The target is a Fis family transcriptional regulator from Burkholderiaceae.

Target sequence: MKHWAHRLTQSSRRQRAVKTELLPLPKPIRDVLSLEYHLQLEALRAGVGSLMALQSVMRVAIAAGMLSELGYGKPSTGSLGHYEDAANSAFSSGREGRFRFDDEAFRLFAGLLTNHDAQLEAAPVKVIDGIAKRLERHCRAA

Starting minibinder sequence: PVSLIFILMHLPFDLGDGNITEEDIDKSAENVINEFKDEMSEEELKEMKKLLKEIVEIMKKELREVKKAKQ

The two are predicted to dock like this:
């Protein structure tokens, strides 16, 4: 499955891309992303989450934090440290590449994903593209 | 201390993209070590290498599962 930033760059190319960059991601793209994230969280709740599921929810935590700083969605009730601690705990207790969120971690990330769904409805594509570029620089620099 | 998010953000994601290989995962892991080895104590580097080896093994296993499912 493709990352939401990757889907964005594939869908825009010209003057039409400039105009659509001022609008939110198209609903079909938002729905695919939301479904993917929520299914990954449910797999973690069920104790069958993959490493890729942990990676995905942590990428959302970073992106959602950046979007919140720009005023999209509601103010974050958790810090990146809270999400990191929950993900680290699930990784440390994992067995045979299967990871589980306890109830507290599930509620934390469920709130994150719900807020991120609202962020994707509100944030212009241009803003989302900027966040994706910041994530790329963050991974390379840090 | 070395954290999971630190490592995961430097490794490939979306293993279902069909363009990611096990060699890409290995190269990314080597890049993580090289980029941060001078910022860590000997003990921190040892712990990072141990964690990274574990993560890479899991990620390769997941990649194989993804490729198998696409047949």

Every structure and binding outcome described here was computed rather than measured.

## Round 1: Three isoleucines

Given the binder substitutions Ile5Val, Ile20Val and Ile55Val, the variant was expected to surpass the starting design in binding. Each removed one carbon. In helix 1, Val5 still packed against target Met58 and Glu84 but no longer reached Ile62. In helix 3, Val55 stayed against target Phe91, while loop position 20 had no steady contact either way. These contacts did not explain the gain. The variant became the running best.

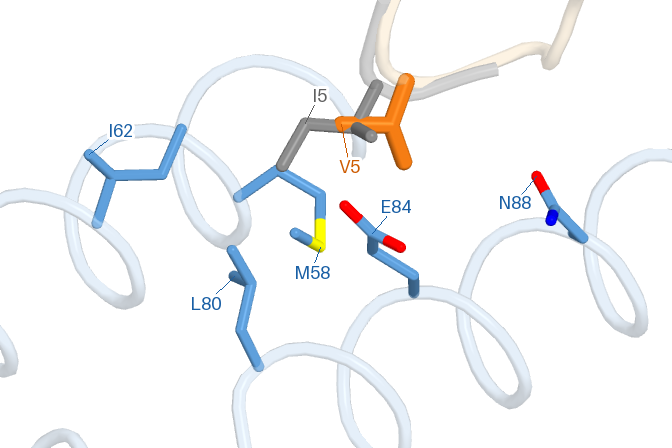
Ile5Val near target Met58, Ile62 and Glu84, with the old side chain gray, the new one orange and target residues blue. Each close-up shows one of several predicted models, with close polar atoms joined by dashes; the discussion ignores those that don't recur across predictions.

## Round 2: Positions 36, 62 and 66

Introducing Phe36Asp, Glu62Asn and Val66Thr was predicted to lower binding sharply. No reliable placement emerged. Phe36, in helix 2, had packed against target Ala142, and Val66 had grazed target Met52. Glu62, in helix 3, had hydrogen-bonded to the backbone of target Leu51 and Met52, which the shorter, neutral asparagine may have struggled to reach. The running best stood.

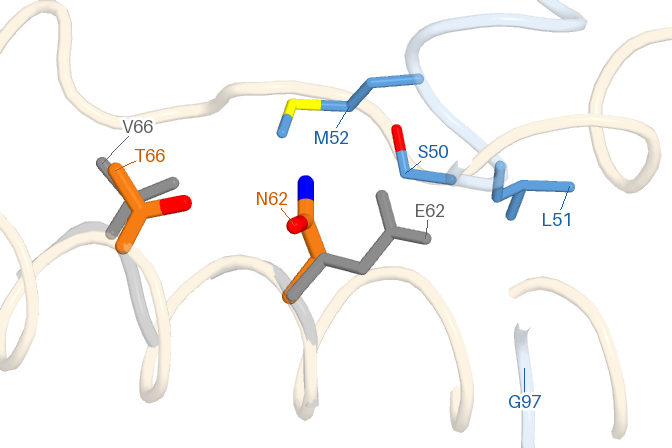
Glu62Asn and Val66Thr, overlaid on the earlier pose near target Ser50, Leu51 and Met52.

## Round 3: Positions 13, 14 and 70

Under Phe13Gln, Asp14Gly and Lys70Leu, the modelled interface became neither clearly stronger nor weaker. The binder shifted. In the loop, Gln13 kept phenylalanine's packing on target Gln55 and Arg59, lost His3, Ala5 and Glu136, and gained a hydrogen bond to Arg59. Gly14 lost aspartate's bond to the target His3 backbone, and position 70 made no steady contact. Gains and losses may have cancelled. Nothing was carried forward.

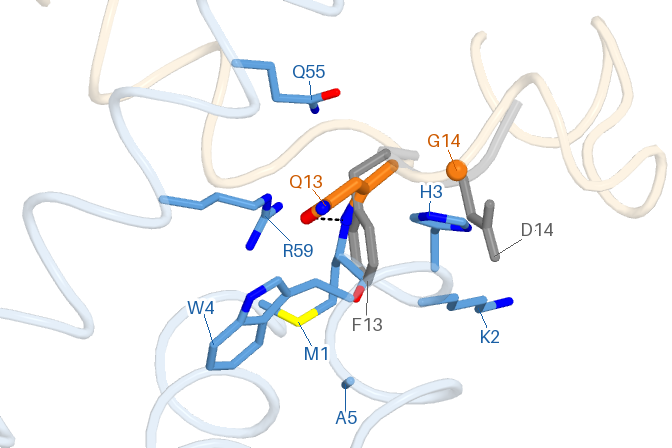
Phe13Gln and Asp14Gly near target His3, Gln55 and Arg59.

## Round 4: Positions 8, 13 and 62

Leu8Phe, Phe13Met and Glu62Arg: a much worse predicted binder. Its position on the target was uncertain. Leu8, in helix 1, had nestled against target Leu51, Leu54 and Gln55, where a rigid ring might not fit. Methionine removed the loop's aromatic ring, and arginine could not accept glutamate's hydrogen bonds. All three were dropped.

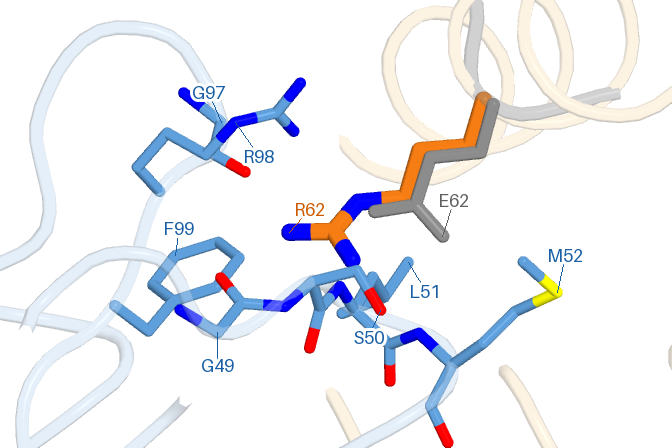
Glu62Arg, overlaid on the earlier pose near target Ser50, Leu51 and Met52.

## Round 5: Positions 8, 55 and 59

Given Leu8Ser, Val55Met and Met59Phe, the variant was expected to fall far short of the running best. The binder docked differently. Ser8 bonded through the backbone to target Tyr37, Met55 left target Phe91 for Trp4 and Val32, and Phe59 lay around target Leu35, whereas methionine had covered Leu51. Shrinking one hydrophobic side chain while enlarging two plausibly spoiled the original fit. None was kept.

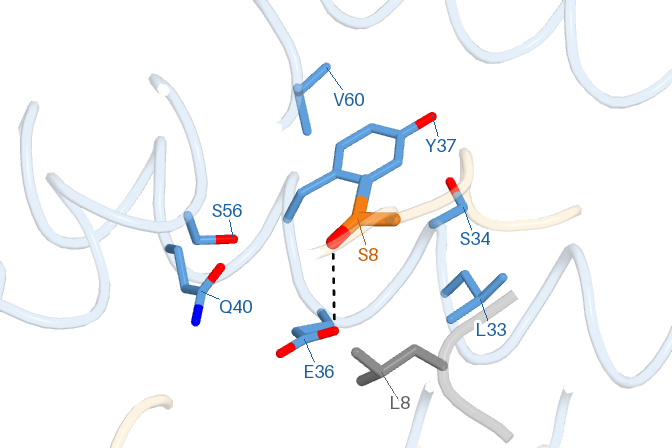
Leu8Ser near target Tyr37 and Gln40, with the old binder overlaid on the new pose.

## Round 6: Positions 1, 6 and 13

Introducing Pro1Ser, Phe6Val and Phe13Tyr was predicted to raise binding. Tyr13 still packed against target Gln55 and Arg59 and now hydrogen-bonded to Glu136, suggesting that a polar tip suited this charged patch. Position 1 made no steady contact, Val6 gave up phenylalanine's contact with target Ala142, and binder Glu65 lost a salt bridge to target Arg98. Tyrosine's contribution was not isolated, and all three entered the running best.

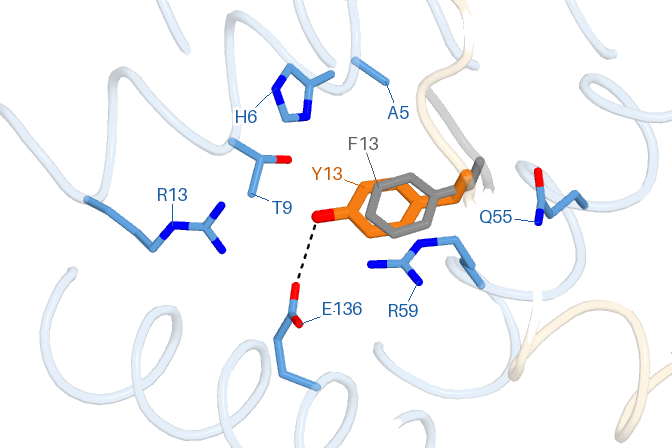
Phe13Tyr near target Gln55, Arg59 and Glu136.

## Round 7: Positions 15 and 62

Under Leu15Ile and Glu62Asn, the modelled interface became far weaker. The binder relocated: Ile15, in the loop, lay against target His38, Leu39 and Glu42 instead of Met52, and Asn62 merely brushed target Leu39 and Gln40. Glutamate's backbone bonds may have helped fix the original orientation. The running best was unchanged.

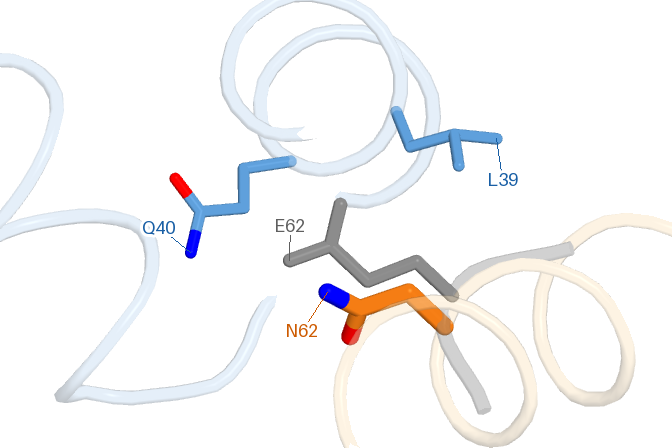
Glu62Asn near target Leu39 and Gln40, with the old binder overlaid on the new pose.

## Round 8: Positions 5, 9 and 13

Val5Leu, Met9Phe and Tyr13Phe: a worse predicted binder. Leu5 additionally reached target Ile62 and Leu80. Phe9, in helix 1, gained target Leu135 and Cys139 but lost Met58, and binder Ser3 gained a hydrogen bond to target Glu84. Phe13 lacked the hydroxyl to bond with target Glu136. That loss, or poorly fitting bulk, may have outweighed the new contacts. The variant was discarded.

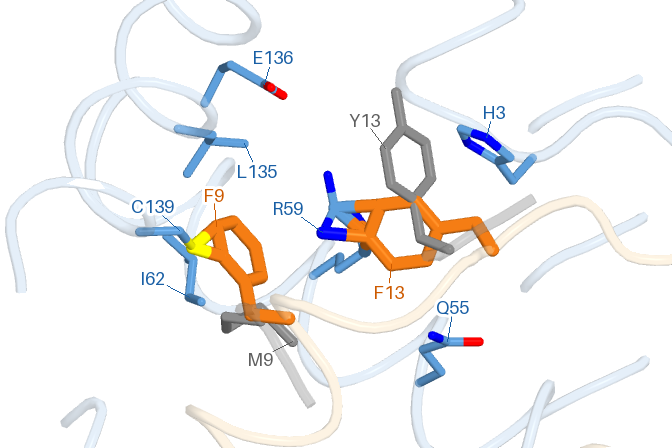
Met9Phe and Tyr13Phe near target Arg59, Ile62 and Glu136.

## Round 9: Positions 14, 35 and 62

Given Asp14Val, Glu35His and Glu62Met, the variant was expected to bind far less well than the running best. It could not be placed reliably. Asp14 and Glu35 had only skimmed target His3 and Arg140, respectively, making Glu62 the likeliest loss. Methionine offered similar length without the carboxylate that had bonded to the target backbone. Nothing was retained.

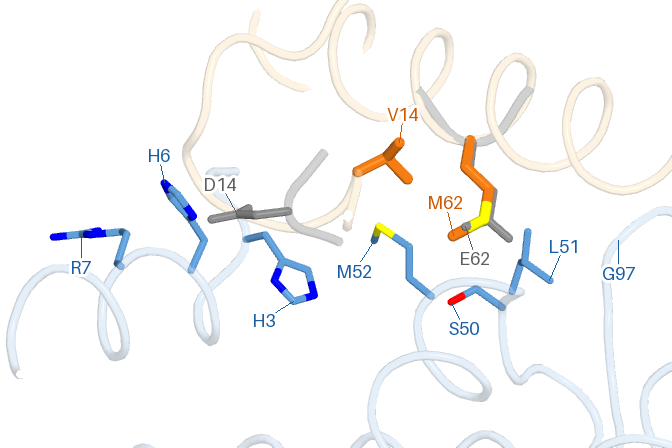
Glu62Met and Asp14Val, overlaid on the earlier pose near target His3, Leu51 and Met52.

## Round 10: Positions 4, 13 and 17

Introducing Leu4Ile, Tyr13Leu and Asp17Leu was predicted to lower binding. Ile4, in helix 1, preserved packing against target Asn88 and Phe91 and added a backbone hydrogen bond to Asn88. Leu17, in the loop, newly touched target His6. However, the binder shifted, its Met9 left target Met58, and Leu13 could not bond to target Glu136, losses that may have mattered more. The running best remained.

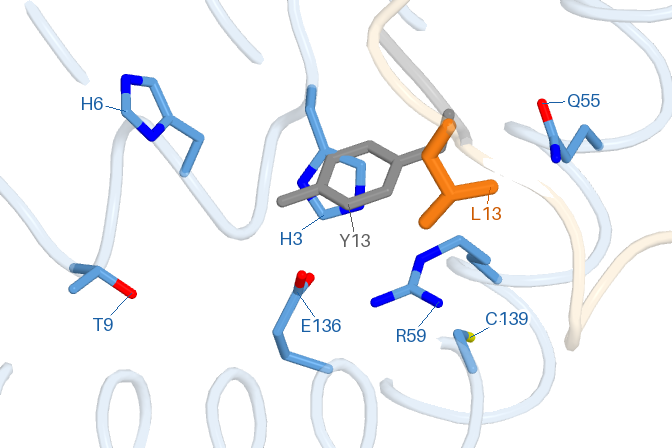
Tyr13Leu near target Gln55, Arg59 and Glu136.

## Round 11: Positions 4, 5 and 14

Under Leu4Gln, Val5Leu and Asp14Tyr, the predicted interface became much weaker. The binder adopted another orientation, in which none of the three had steady target contact. Polar glutamine was probably a poor partner for target Phe91, though added bulk at positions 5 and 14 could also have contributed. All were set aside.

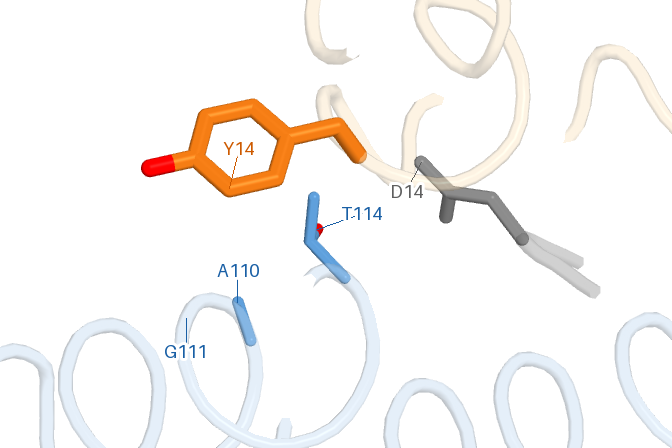
Asp14Tyr with target Ala110, Gly111 and Thr114, and the old binder overlaid on the new pose.

## Round 12: Positions 5, 13 and 17

Val5Tyr, Tyr13Trp and Asp17Thr: a far worse binder by prediction. No dependable arrangement emerged. Tyrosine may have crowded target Met58 and Glu84, where valine had sat, while tryptophan replaced the hydroxyl bonded to target Glu136 with a larger ring system. Asp17 had made no steady contact. None was adopted.

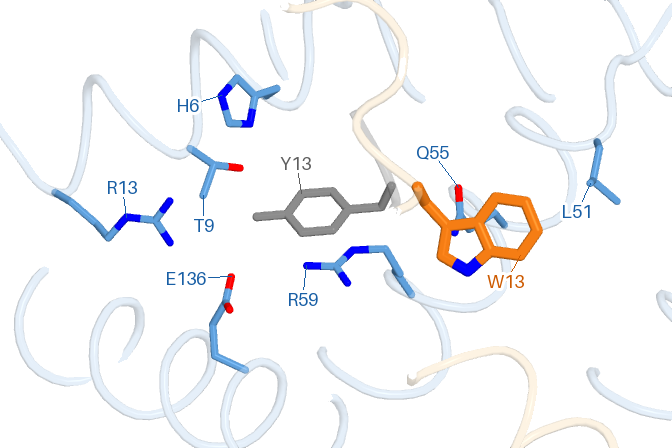
Tyr13Trp, overlaid on the earlier pose near target Gln55, Arg59 and Glu136.

## Round 13: Positions 35 and 70

Given Glu35Lys and Lys70Leu, the variant was expected to surpass the running best. In helix 2, Glu35 had only grazed target Arg140. Lys35 hydrogen-bonded to the backbone of target His138 and Arg140 and packed against Ala141 and Ala142. Its positive amine plausibly suited the carbonyl oxygens exposed at the end of the target's helix. Leu70, in helix 3, made no steady contact, so lysine was the likelier contributor. Both were carried forward.

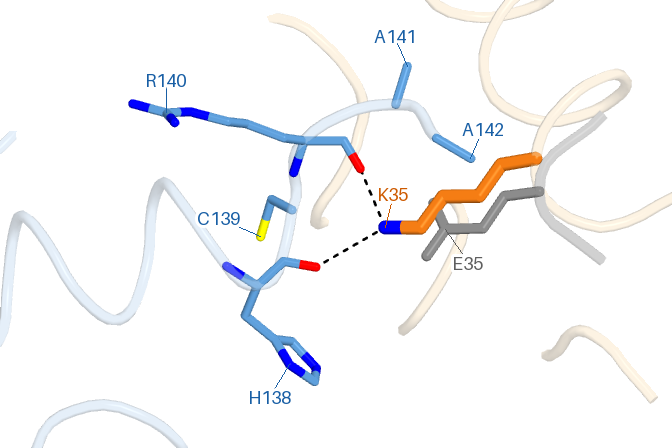
Glu35Lys near target His138, Arg140, Ala141 and Ala142.

## Round 14: Positions 8, 10 and 31

Introducing Leu8Asp, His10Gln and Asn31Ser was predicted to lower binding greatly. The binder's placement was unresolved. Aspartate put a charge where leucine had met target Leu51 and Leu54, probably a costly exchange. His10 had bonded to the target Cys139 backbone and Asn31 had packed on target Ala141, so those changes may also have hurt. The running best held.

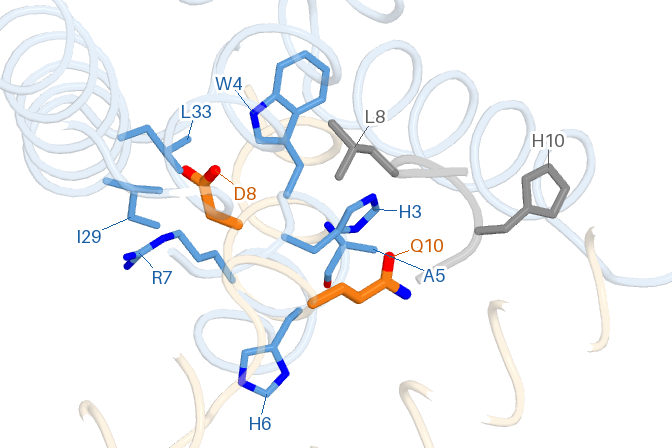
Leu8Asp and His10Gln, overlaid on the earlier pose, with target His3, Trp4 and Ala5.

## Round 15: Positions 9 and 14

Under Met9Gln and Asp14Leu, the computed interface became far weaker. The binder shifted. Met9 had packed against target Gln55, Met58, Arg59 and Ile62, but Gln9 kept only Ile62, perhaps being too polar for that site. Leu14 touched target Met52, giving up aspartate's bonds to the target Lys2 and His3 backbone. Neither was kept.

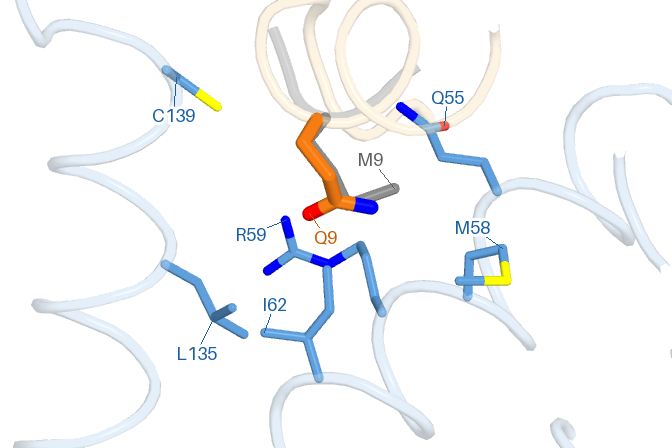
Met9Gln near target Gln55, Met58, Arg59 and Ile62.

## Round 16: Positions 17 and 51

Asp17Glu and Leu51Phe: a much worse predicted binder. In the running best, Asp17 formed a salt bridge with target Lys2, which Glu17 lost despite having the same charge. Phe51, in helix 3, still met target Phe91, but binder Met9 lost target Gln55 and Met58, and binder Leu11 lost its backbone bond to Gln55. The larger side chains may have unsettled neighbouring contacts. Both were dropped.

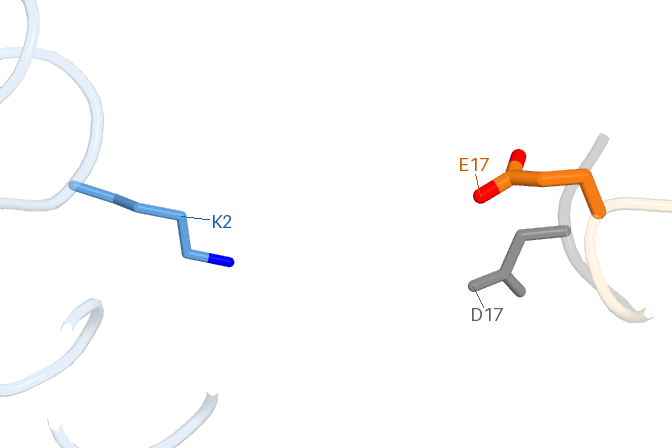
Asp17Glu with target Lys2.

## The overall best design

The round 13 variant was best overall, with a confidently modelled interface and far better predicted binding than the start. It carried Pro1Ser, Ile5Val, Phe6Val, Phe13Tyr, Ile20Val, Glu35Lys, Ile55Val and Lys70Leu.

Final sequence: SVSLVVILMHLPYDLGDGNVTEEDIDKSAENVINKFKDEMSEEELKEMKKLLKEVVEIMKKELREVKKALQ

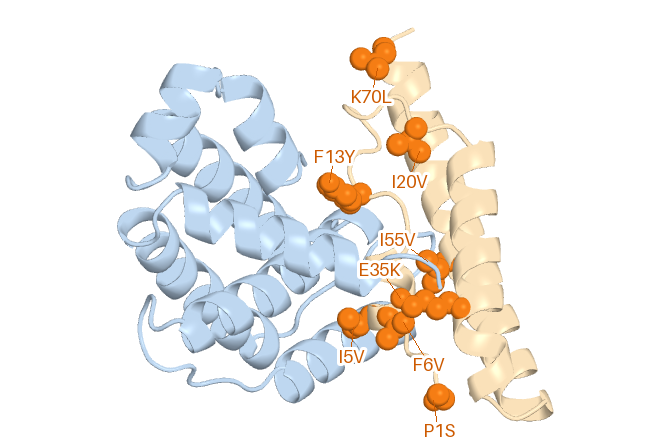
The final complex, with the target pale blue, the binder pale orange and side chains differing from the start as orange spheres.

## What this target wants

Substitutions always came in groups, so single-position preferences remain inferences. The predictions favored closely fitting hydrophobic side chains on binder helices 1 and 3: Leu4, Leu51 and Val55 against target Phe91, Val5 and Met9 against target Met58, and Leu8 and Met59 against target Leu51.

They also favored polar groups reaching the target's backbone: binder Glu62 to Leu51 and Met52, Lys35 to His138 and Arg140, and His10 to Cys139. In the binder's loop, they favored Asp14 and Asp17 beside target Lys2, and Tyr13 against target Arg59, its hydrogen bond going to His3 in the final model. Binder positions 8, 11 and 12 made backbone hydrogen bonds to target Gln55.

The predictions argued against replacing binder Leu8 or Glu62, enlarging Val5, putting polar side chains at positions 4 or 9, and placing hydrophobic bulk at position 14.